# Mutational analysis of a minibinder against a Nocardia nitroreductase

The target is a deazaflavin-dependent nitroreductase family protein from Nocardia, possibly a single domain of it. The site spans an N-terminal helical stretch rich in leucines and basic residues, neighbouring strands and loops, and a helical segment near the C-terminus.

Target sequence: MAQDPVRLRRRINKLNGLVKLLQKLGISFSEMHILTVPGRRTGELRTVPLSVLPIAGERYVFQAYGKSAWVANVRAASTVTLSRGRRSSVVRMVELPVAERRTLLRDHVAHGPARLDEWFVKTGLVAEATPAALAEAAERIAVFRIEPA

Starting binder, 83 residues with four helices: SERLKRRLLRELLEESRRLIAYFEGQGPERLFAAAEQEDEDTVARSAAAVASGDLSQPPSPKVQVFYYQAALFLRDDAERMLQ

In silico complex, binder last:
Amino acid sequence: MAQDPVRLRRRINKLNGLVKLLQKLGISFSEMHILTVPGRRTGELRTVPLSVLPIAGERYVFQAYGKSAWVANVRAASTVTLSRGRRSSVVRMVELPVAERRTLLRDHVAHGPARLDEWFVKTGLVAEATPAALAEAAERIAVFRIEPA
Amino acid sequence: SERLKRRLLRELLEESRRLIAYFEGQGPERLFAAAEQEDEDTVARSAAAVASGDLSQPPSPKVQVFYYQAALFLRDDAERMLQ
């Protein structure tokens, strides 16, 4: 049956509180951020929630599902703002060439701790959660590395 | 302490699982479609409200998609850390 939307709000609030407490105890998670970027056509600031994933000492942002207007906006921007709670920073999001995406998806996403492979299947970007299918999707999944501005 | 940390990780795992069940019970394909149609100013207001603990409005579809993904990631992180 349909779920109660009030219950959803309460669960999100509790989840956020637990994350904050654990981070105060020194635990690092795959981090949720708000991206702020100028709209490519209008210049008006756009915001989108997205995950920032640490892989092999670097921080990455992946296109999460097929129609992602923020990707076009990021491609047109020299810098963007990433914020988490009250903290924000101006960064560059540097798009990876397809060959580098392919390696990352095949070797680190397929075997990574955050079920990003499962997510790509749920959103239809990848046919199945295998290294070969993730590598095949490299041209469709934009990937950006976060670098200092 | 290590004992408090593990207790909070178990609570996080439980809450992540409940949130996953919520989204999967709603039919996430409809949510993804709604998120693709959503006005970005509404998203910004919804994200800010959720961050501040404001429960007066339902979260926008894009904020919901984000939390569905977040719950999957947090579940996996918590399971790994509790091993």

All structures and binding effects described here, however plausible, are computed rather than measured. Each design is made from, and compared with, the best one so far, called the template.

## Design 1: L74Y

Relative to the template, predicted binding persists essentially unchanged with L74Y. On binder helix 4, leucine and tyrosine both rest against target L15, V19 and F29. This hydrophobic patch appears to accommodate the larger ring without rewarding it, and the mutation is not kept.

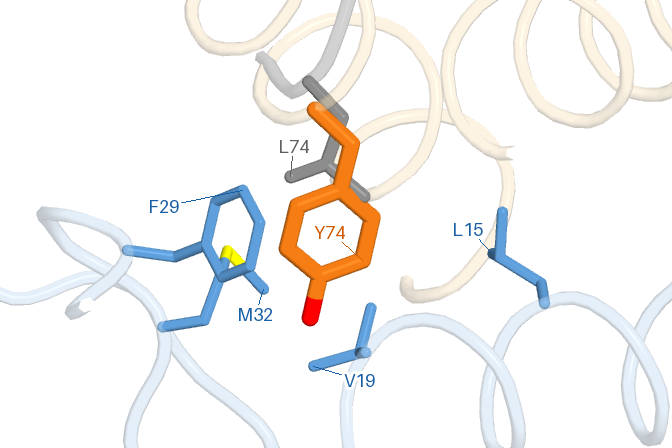
Binder L74Y, with the old side chain in gray, the new one in orange, and target L15, V19, F29 and M32 in blue. Dashes in these pictures mark polar contacts in a single prediction; the description keeps to bonds found in a majority of the models.

## Design 2: A51L/F66Y/R80K

A51L/F66Y/R80K is predicted to leave binding about the same. Binder L51, on helix 3, reaches target I34, while K80 only grazes the target. On helix 4, Y66 keeps the phenylalanine's contacts with target M32, P49 and L50, suggesting that the hydroxyl adds little. The template stands.

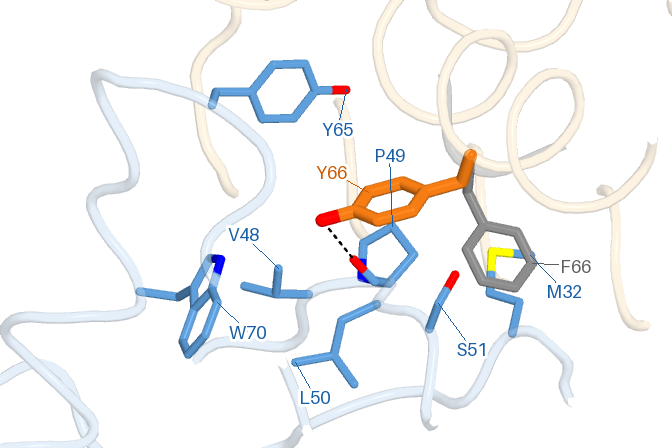
Binder F66Y beside target M32, P49 and L50.

## Design 3: R18E/S56T/Q57P

According to the model, R18E/S56T/Q57P likely has little effect on binding. On binder helix 1, E18 replaces a like-charge approach to target R11 and K14 with a salt bridge to R11. The backbone of loop residue T56 hydrogen-bonds to target R9, which P57 only brushes. These gains may be offset by the loss of contacts with target Q3 and K122. None of the mutations is kept.

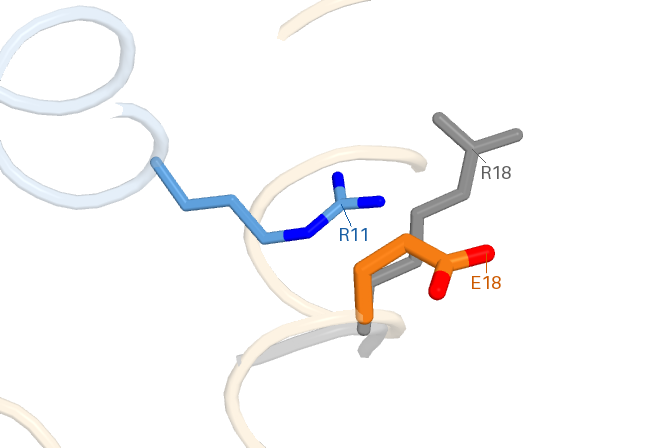
Binder R18E beside target R11.

## Design 4: A35S/Q64M/F73Y

Predicted binding deteriorates with A35S/Q64M/F73Y. Binder positions 35 and 64 keep their partners, whereas the ring at 73, on helix 4, trades target S51 for L116 while staying against L53 and A114. A hydroxyl may be costly in these nonpolar surroundings, although its effect is not isolated. The set is dropped.

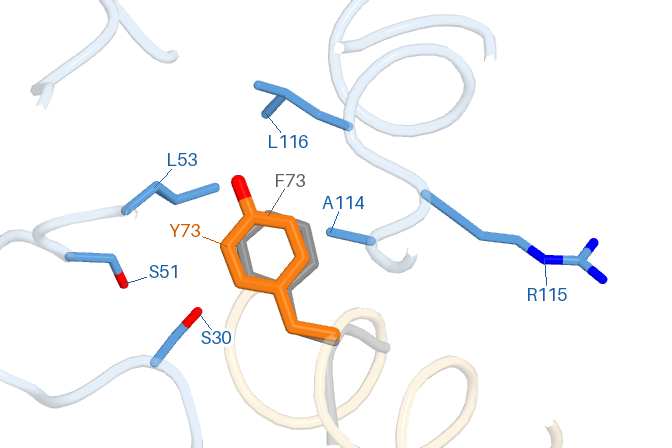
Binder F73Y among target S51, L53, A114 and L116.

## Design 5: K5L/D77L/M81I

The computation shows no clear change in binding for K5L/D77L/M81I. Binder L5 meets target L25 and I27, as the lysine does. On helix 4, L77 keeps target F29 but loses the hydrogen bond to the S30 backbone, and I81 largely withdraws from target I27 and F29. Added hydrophobicity may balance these losses. The template is retained.

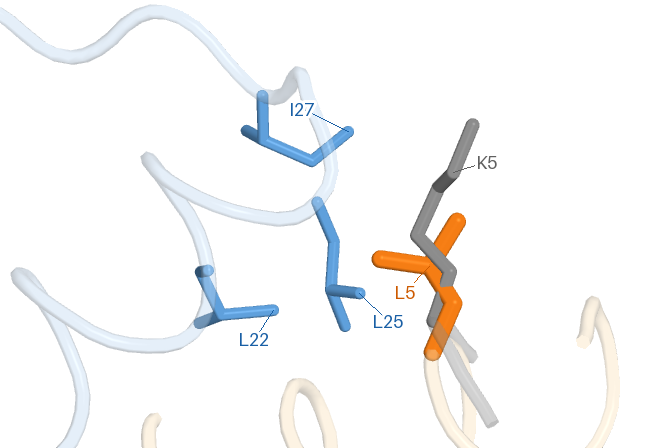
Binder K5L near target L22, L25 and I27.

## Design 6: K62Q

In the model, K62Q likely enhances binding. The lysine, early in binder helix 4, scarcely reaches target Y65, whereas glutamine lies against it and forms a hydrogen bond. A neutral amide plausibly suits this aromatic neighbour better than a long, charged side chain. Binder E36 and E40 also gain hydrogen bonds, to the target G66 backbone and N73 respectively. This design becomes the template.

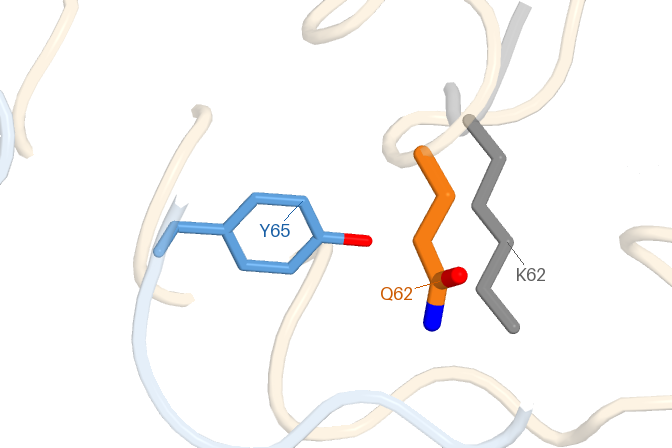
Binder K62Q beside target Y65.

## Design 7: Q69D

With Q69D, modelled binding worsens. Both side chains, on binder helix 4, contact target W119, so the contact alone does not explain the result. Aspartate is shorter and charged, and probably pays more to shed water beside the indole ring. Q69 stays.

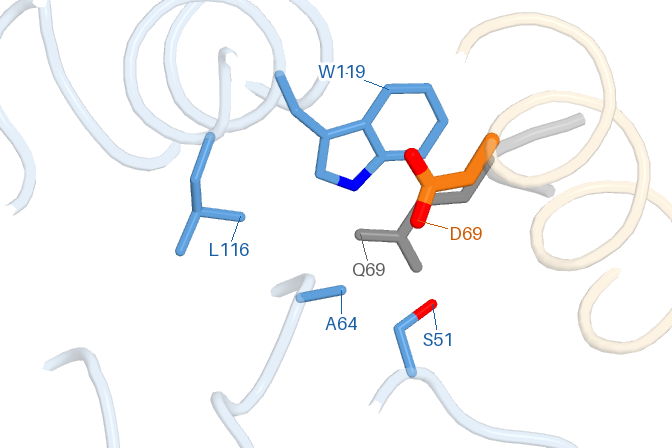
Binder Q69D near target S51, L116 and W119.

## Design 8: E15L/D41W/F66M

E15L/D41W/F66M is predicted to weaken binding. Leucine at binder position 15 still touches target R11 and K14 but forfeits both salt bridges, and W41 likewise gives up one to target R46. Binder M66 loses target M32. Lost charge pairing and the missing aromatic ring are both plausible causes, and the set is discarded.

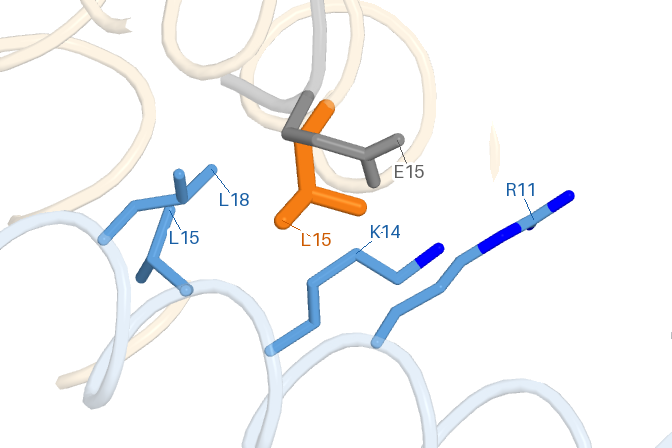
Binder E15L facing target R11, K14, L15 and L18.

## Design 9: A35L/Y67I/D76T

The model suggests that A35L/Y67I/D76T diminishes binding. On binder helix 4, I67 retains target I12 but loses the tyrosine's packing and hydrogen bond with N16. Binder T76 exchanges a salt bridge to target R115 for a hydrogen bond to the P113 backbone, and L35 remains on target Y65. Either lost polar interaction could contribute. The template is unchanged.

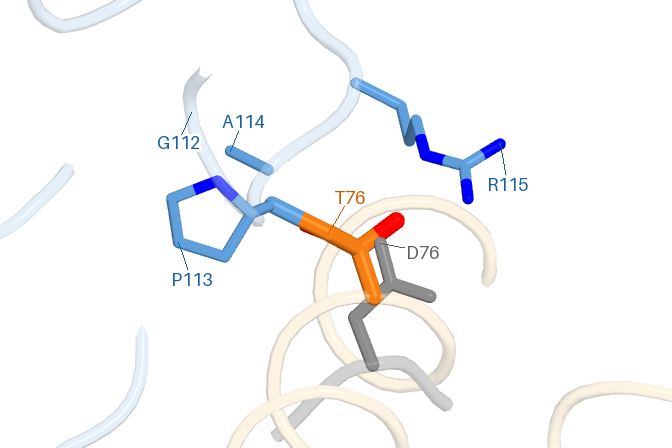
Binder D76T beside target P113, A114 and R115.

## Design 10: Y22A/Q62S/F66H

Computed binding declines with Y22A/Q62S/F66H. Binder A22 no longer reaches target L8, and S62 loses the hydrogen bond to target Y65. Binder H66 hydrogen-bonds to the target P49 backbone but leaves M32 and L50. Smaller or more polar side chains seem to cover these surfaces less well, though their shares cannot be separated. None is adopted.

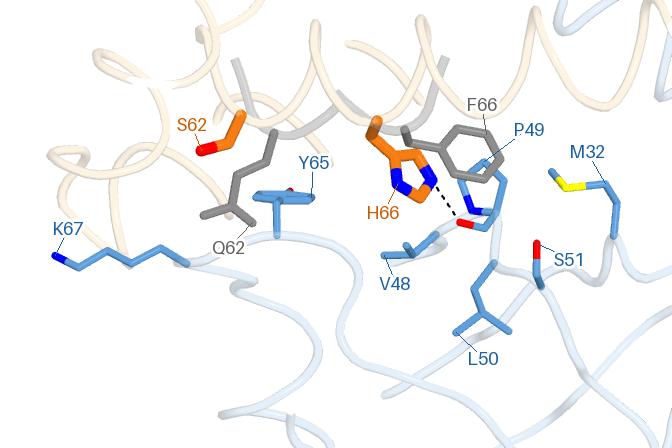
Binder F66H and Q62S near target M32, P49, L50 and Y65.

## Design 11: D76K

D76K is predicted to leave binding much as it is. The binder aspartate pairs with target R115, while lysine instead pairs with target D117 and E118 and hydrogen-bonds to the A114 backbone. With both charges on offer here, one pairing apparently substitutes for the other. The template keeps D76.

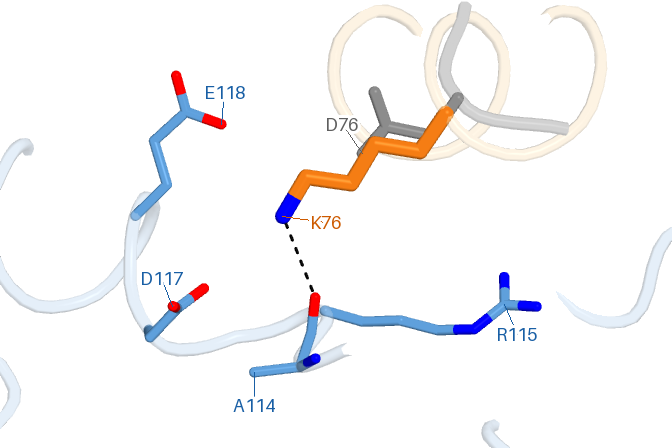
Binder D76K among target A114, R115, D117 and E118.

## Design 12: R18N/F66Y/Q69L

By the model's account, R18N/F66Y/Q69L likely reduces binding. Binder N18 stays against target R11 without the like charge, and L69 stays on target W119. Binder Y66, however, holds only target L50, losing M32 and P49. Because F66Y is tolerated in design 2, the cost probably lies in the other mutations or in this combination. The set is not kept.

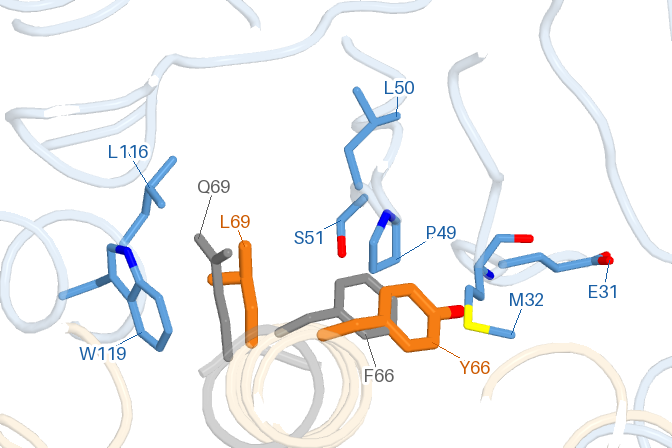
Binder F66Y and Q69L near target M32, P49, L50 and W119.

## Design 13: V50E/P59A/F73G

Predicted binding falls with V50E/P59A/F73G. Binder E50 gains a salt bridge to target R9, but A59 loses target L8, and G73 gives up nearly all the ring's contact with target E31, S51, L53 and A114. Glycine may both leave a gap and destabilize helix 4, though it is not tested alone. The template stands.

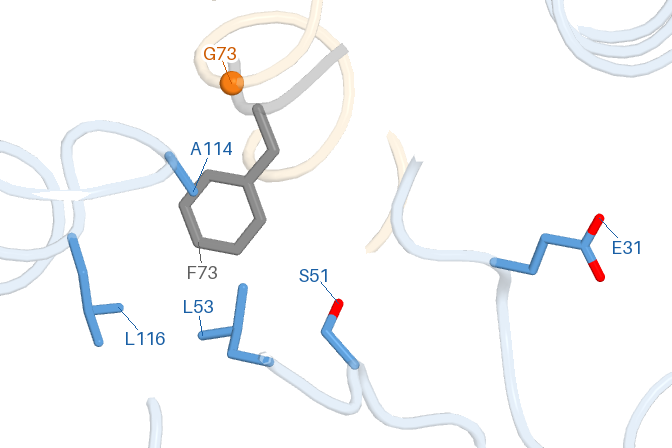
Binder F73G among target E31, S51, L53 and A114.

## Design 14: L12K/E24W/D77A

L12K/E24W/D77A is predicted to weaken binding severely. The binder cannot be placed reliably, so its new contacts are unknown. In the template, binder L12 sits among target L15, L18, L22 and F29, where a charge would probably be hard to bury. Removing the E24 salt bridge to target K122 and shortening D77 beside target F29 may add to the cost. The design is discarded.

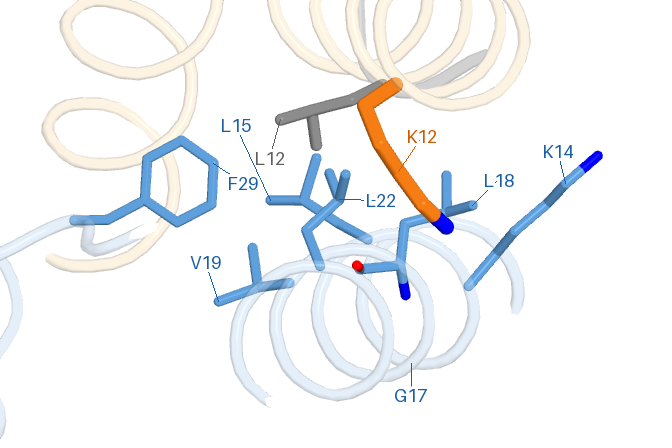
Binder L12K, laid onto the template's pose, among target L15, L18, L22 and F29.

## Design 15: Q57D

The model indicates that Q57D likely has no appreciable effect on binding. This binder loop position only skims target R9 with either side chain, and the new carboxylate forms no salt bridge. A nearby opposite charge seems insufficient by itself, and Q57 is retained.

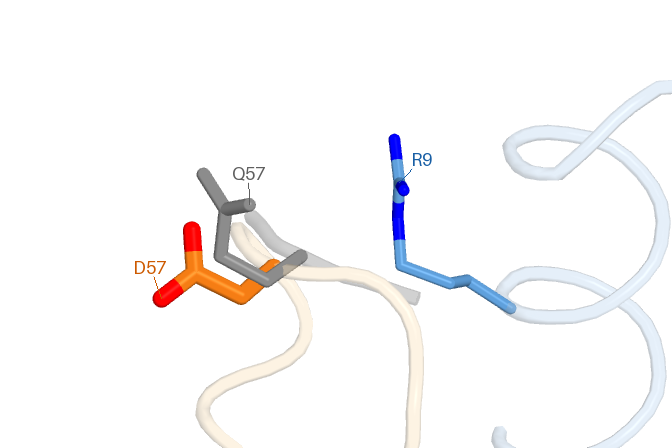
Binder Q57D near target R9.

## Design 16: L8A/Y22F/E40H

Relative to the template, predicted binding improves with L8A/Y22F/E40H. On binder helix 1, A8 keeps target L22 but releases L21, and F22 keeps target L8 but releases Q3. On helix 3, H40 lies against target R46, with a hydrogen bond replacing the salt bridge.

These local changes do not readily explain the gain. It may arise along helix 4, where binder Q62 now meets target P49, Q69 hydrogen-bonds to target S51, and R75 pairs with target E118. All three mutations enter the template.

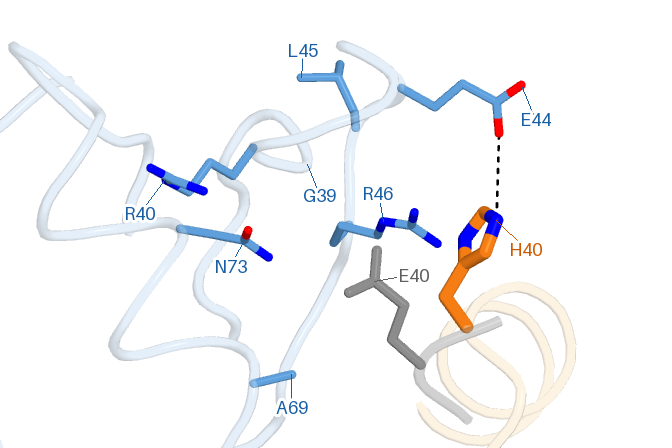
Binder E40H near target R46, A69 and N73.

## Design 17: F22Y/A47V/P59L

F22Y/A47V/P59L is predicted to strengthen binding. On binder helix 3, V47 settles against target I34 and P49, on strands that alanine hardly reaches. Loop residue 59 shifts from target L8 to R9, and the restored Y22 stays on target L8. Binder L19 also gains target I12. Better nonpolar packing is a reasonable explanation, though no single mutation can be credited. This design becomes the template.

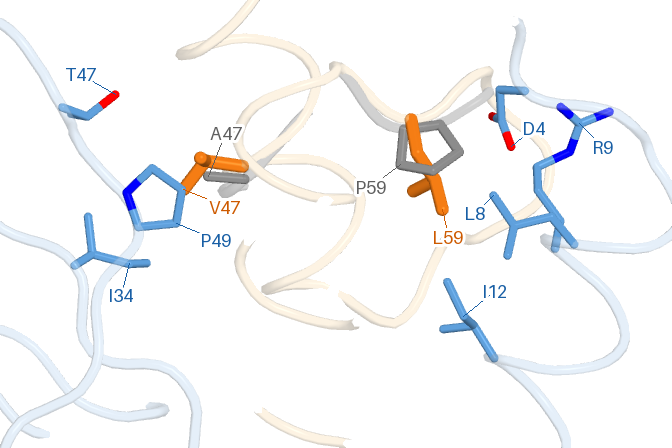
Binder P59L and A47V near target L8, R9, I34 and P49.

## Design 18: Y22F/V47F/Q62W

According to the model, Y22F/V47F/Q62W likely diminishes binding sharply. Binder F47 spreads over target I34, T47, V48 and P49, W62 also lies on P49, and F22 adds target Q3. Elsewhere, contacts with target I27, Y65 and G66 are lost. Since Y22F is tolerated in design 16, a likelier cause is crowding by one or both large rings around target P49. The mutations are not kept.

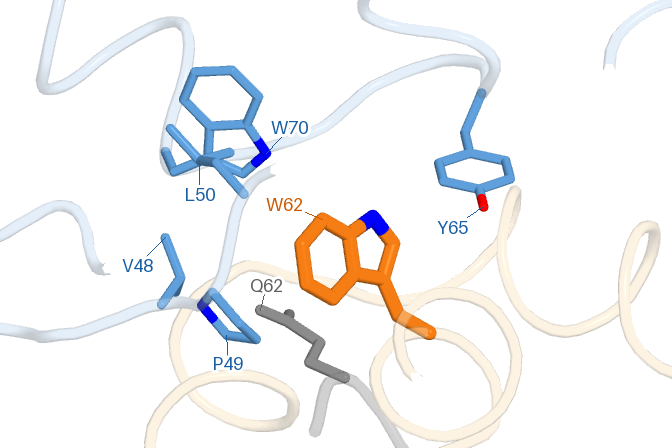
Binder Q62W near target P49, Y65 and W70.

## The final design: L8A/E40H/A47V/P59L/K62Q

Design 17 is the best overall. It is predicted to bind far better than the starting binder, and its interface is modelled with confidence.

Final sequence: SERLKRRALRELLEESRRLIAYFEGQGPERLFAAAEQEDHDTVARSVAAVASGDLSQPLSPQVQVFYYQAALFLRDDAERMLQ

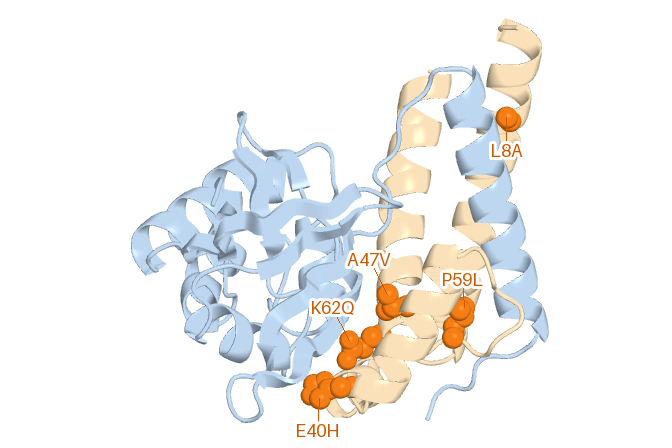
The final complex, with the target in pale blue, the binder in pale orange and the side chains that differ from the start as orange spheres.

## What the predictions favor

Binder helices 1 and 4 carry most of the interface. On helix 1, the predictions favor a nonpolar L12 against the target's leucine-rich surface and an acidic E15 beside target R11 and K14. On helix 4, they favor F66 on target M32, P49 and L50, Y67 hydrogen-bonded to target N16, and F73 near target L53 and A114. These preferences are inferred from combined mutations.

Single mutations support neutral glutamine over lysine at binder position 62 and over aspartate at 69. Moderately sized hydrophobic residues at 47 and 59 accompany a predicted gain, as does the pair A8 and H40, while positions 57, 74 and 76 tolerate the substitutions tried.

The predictions argue against placing charge in the hydrophobic patch around binder position 12, stripping the aromatic rings from helix 4, and introducing bulky rings at 47 and 62 together.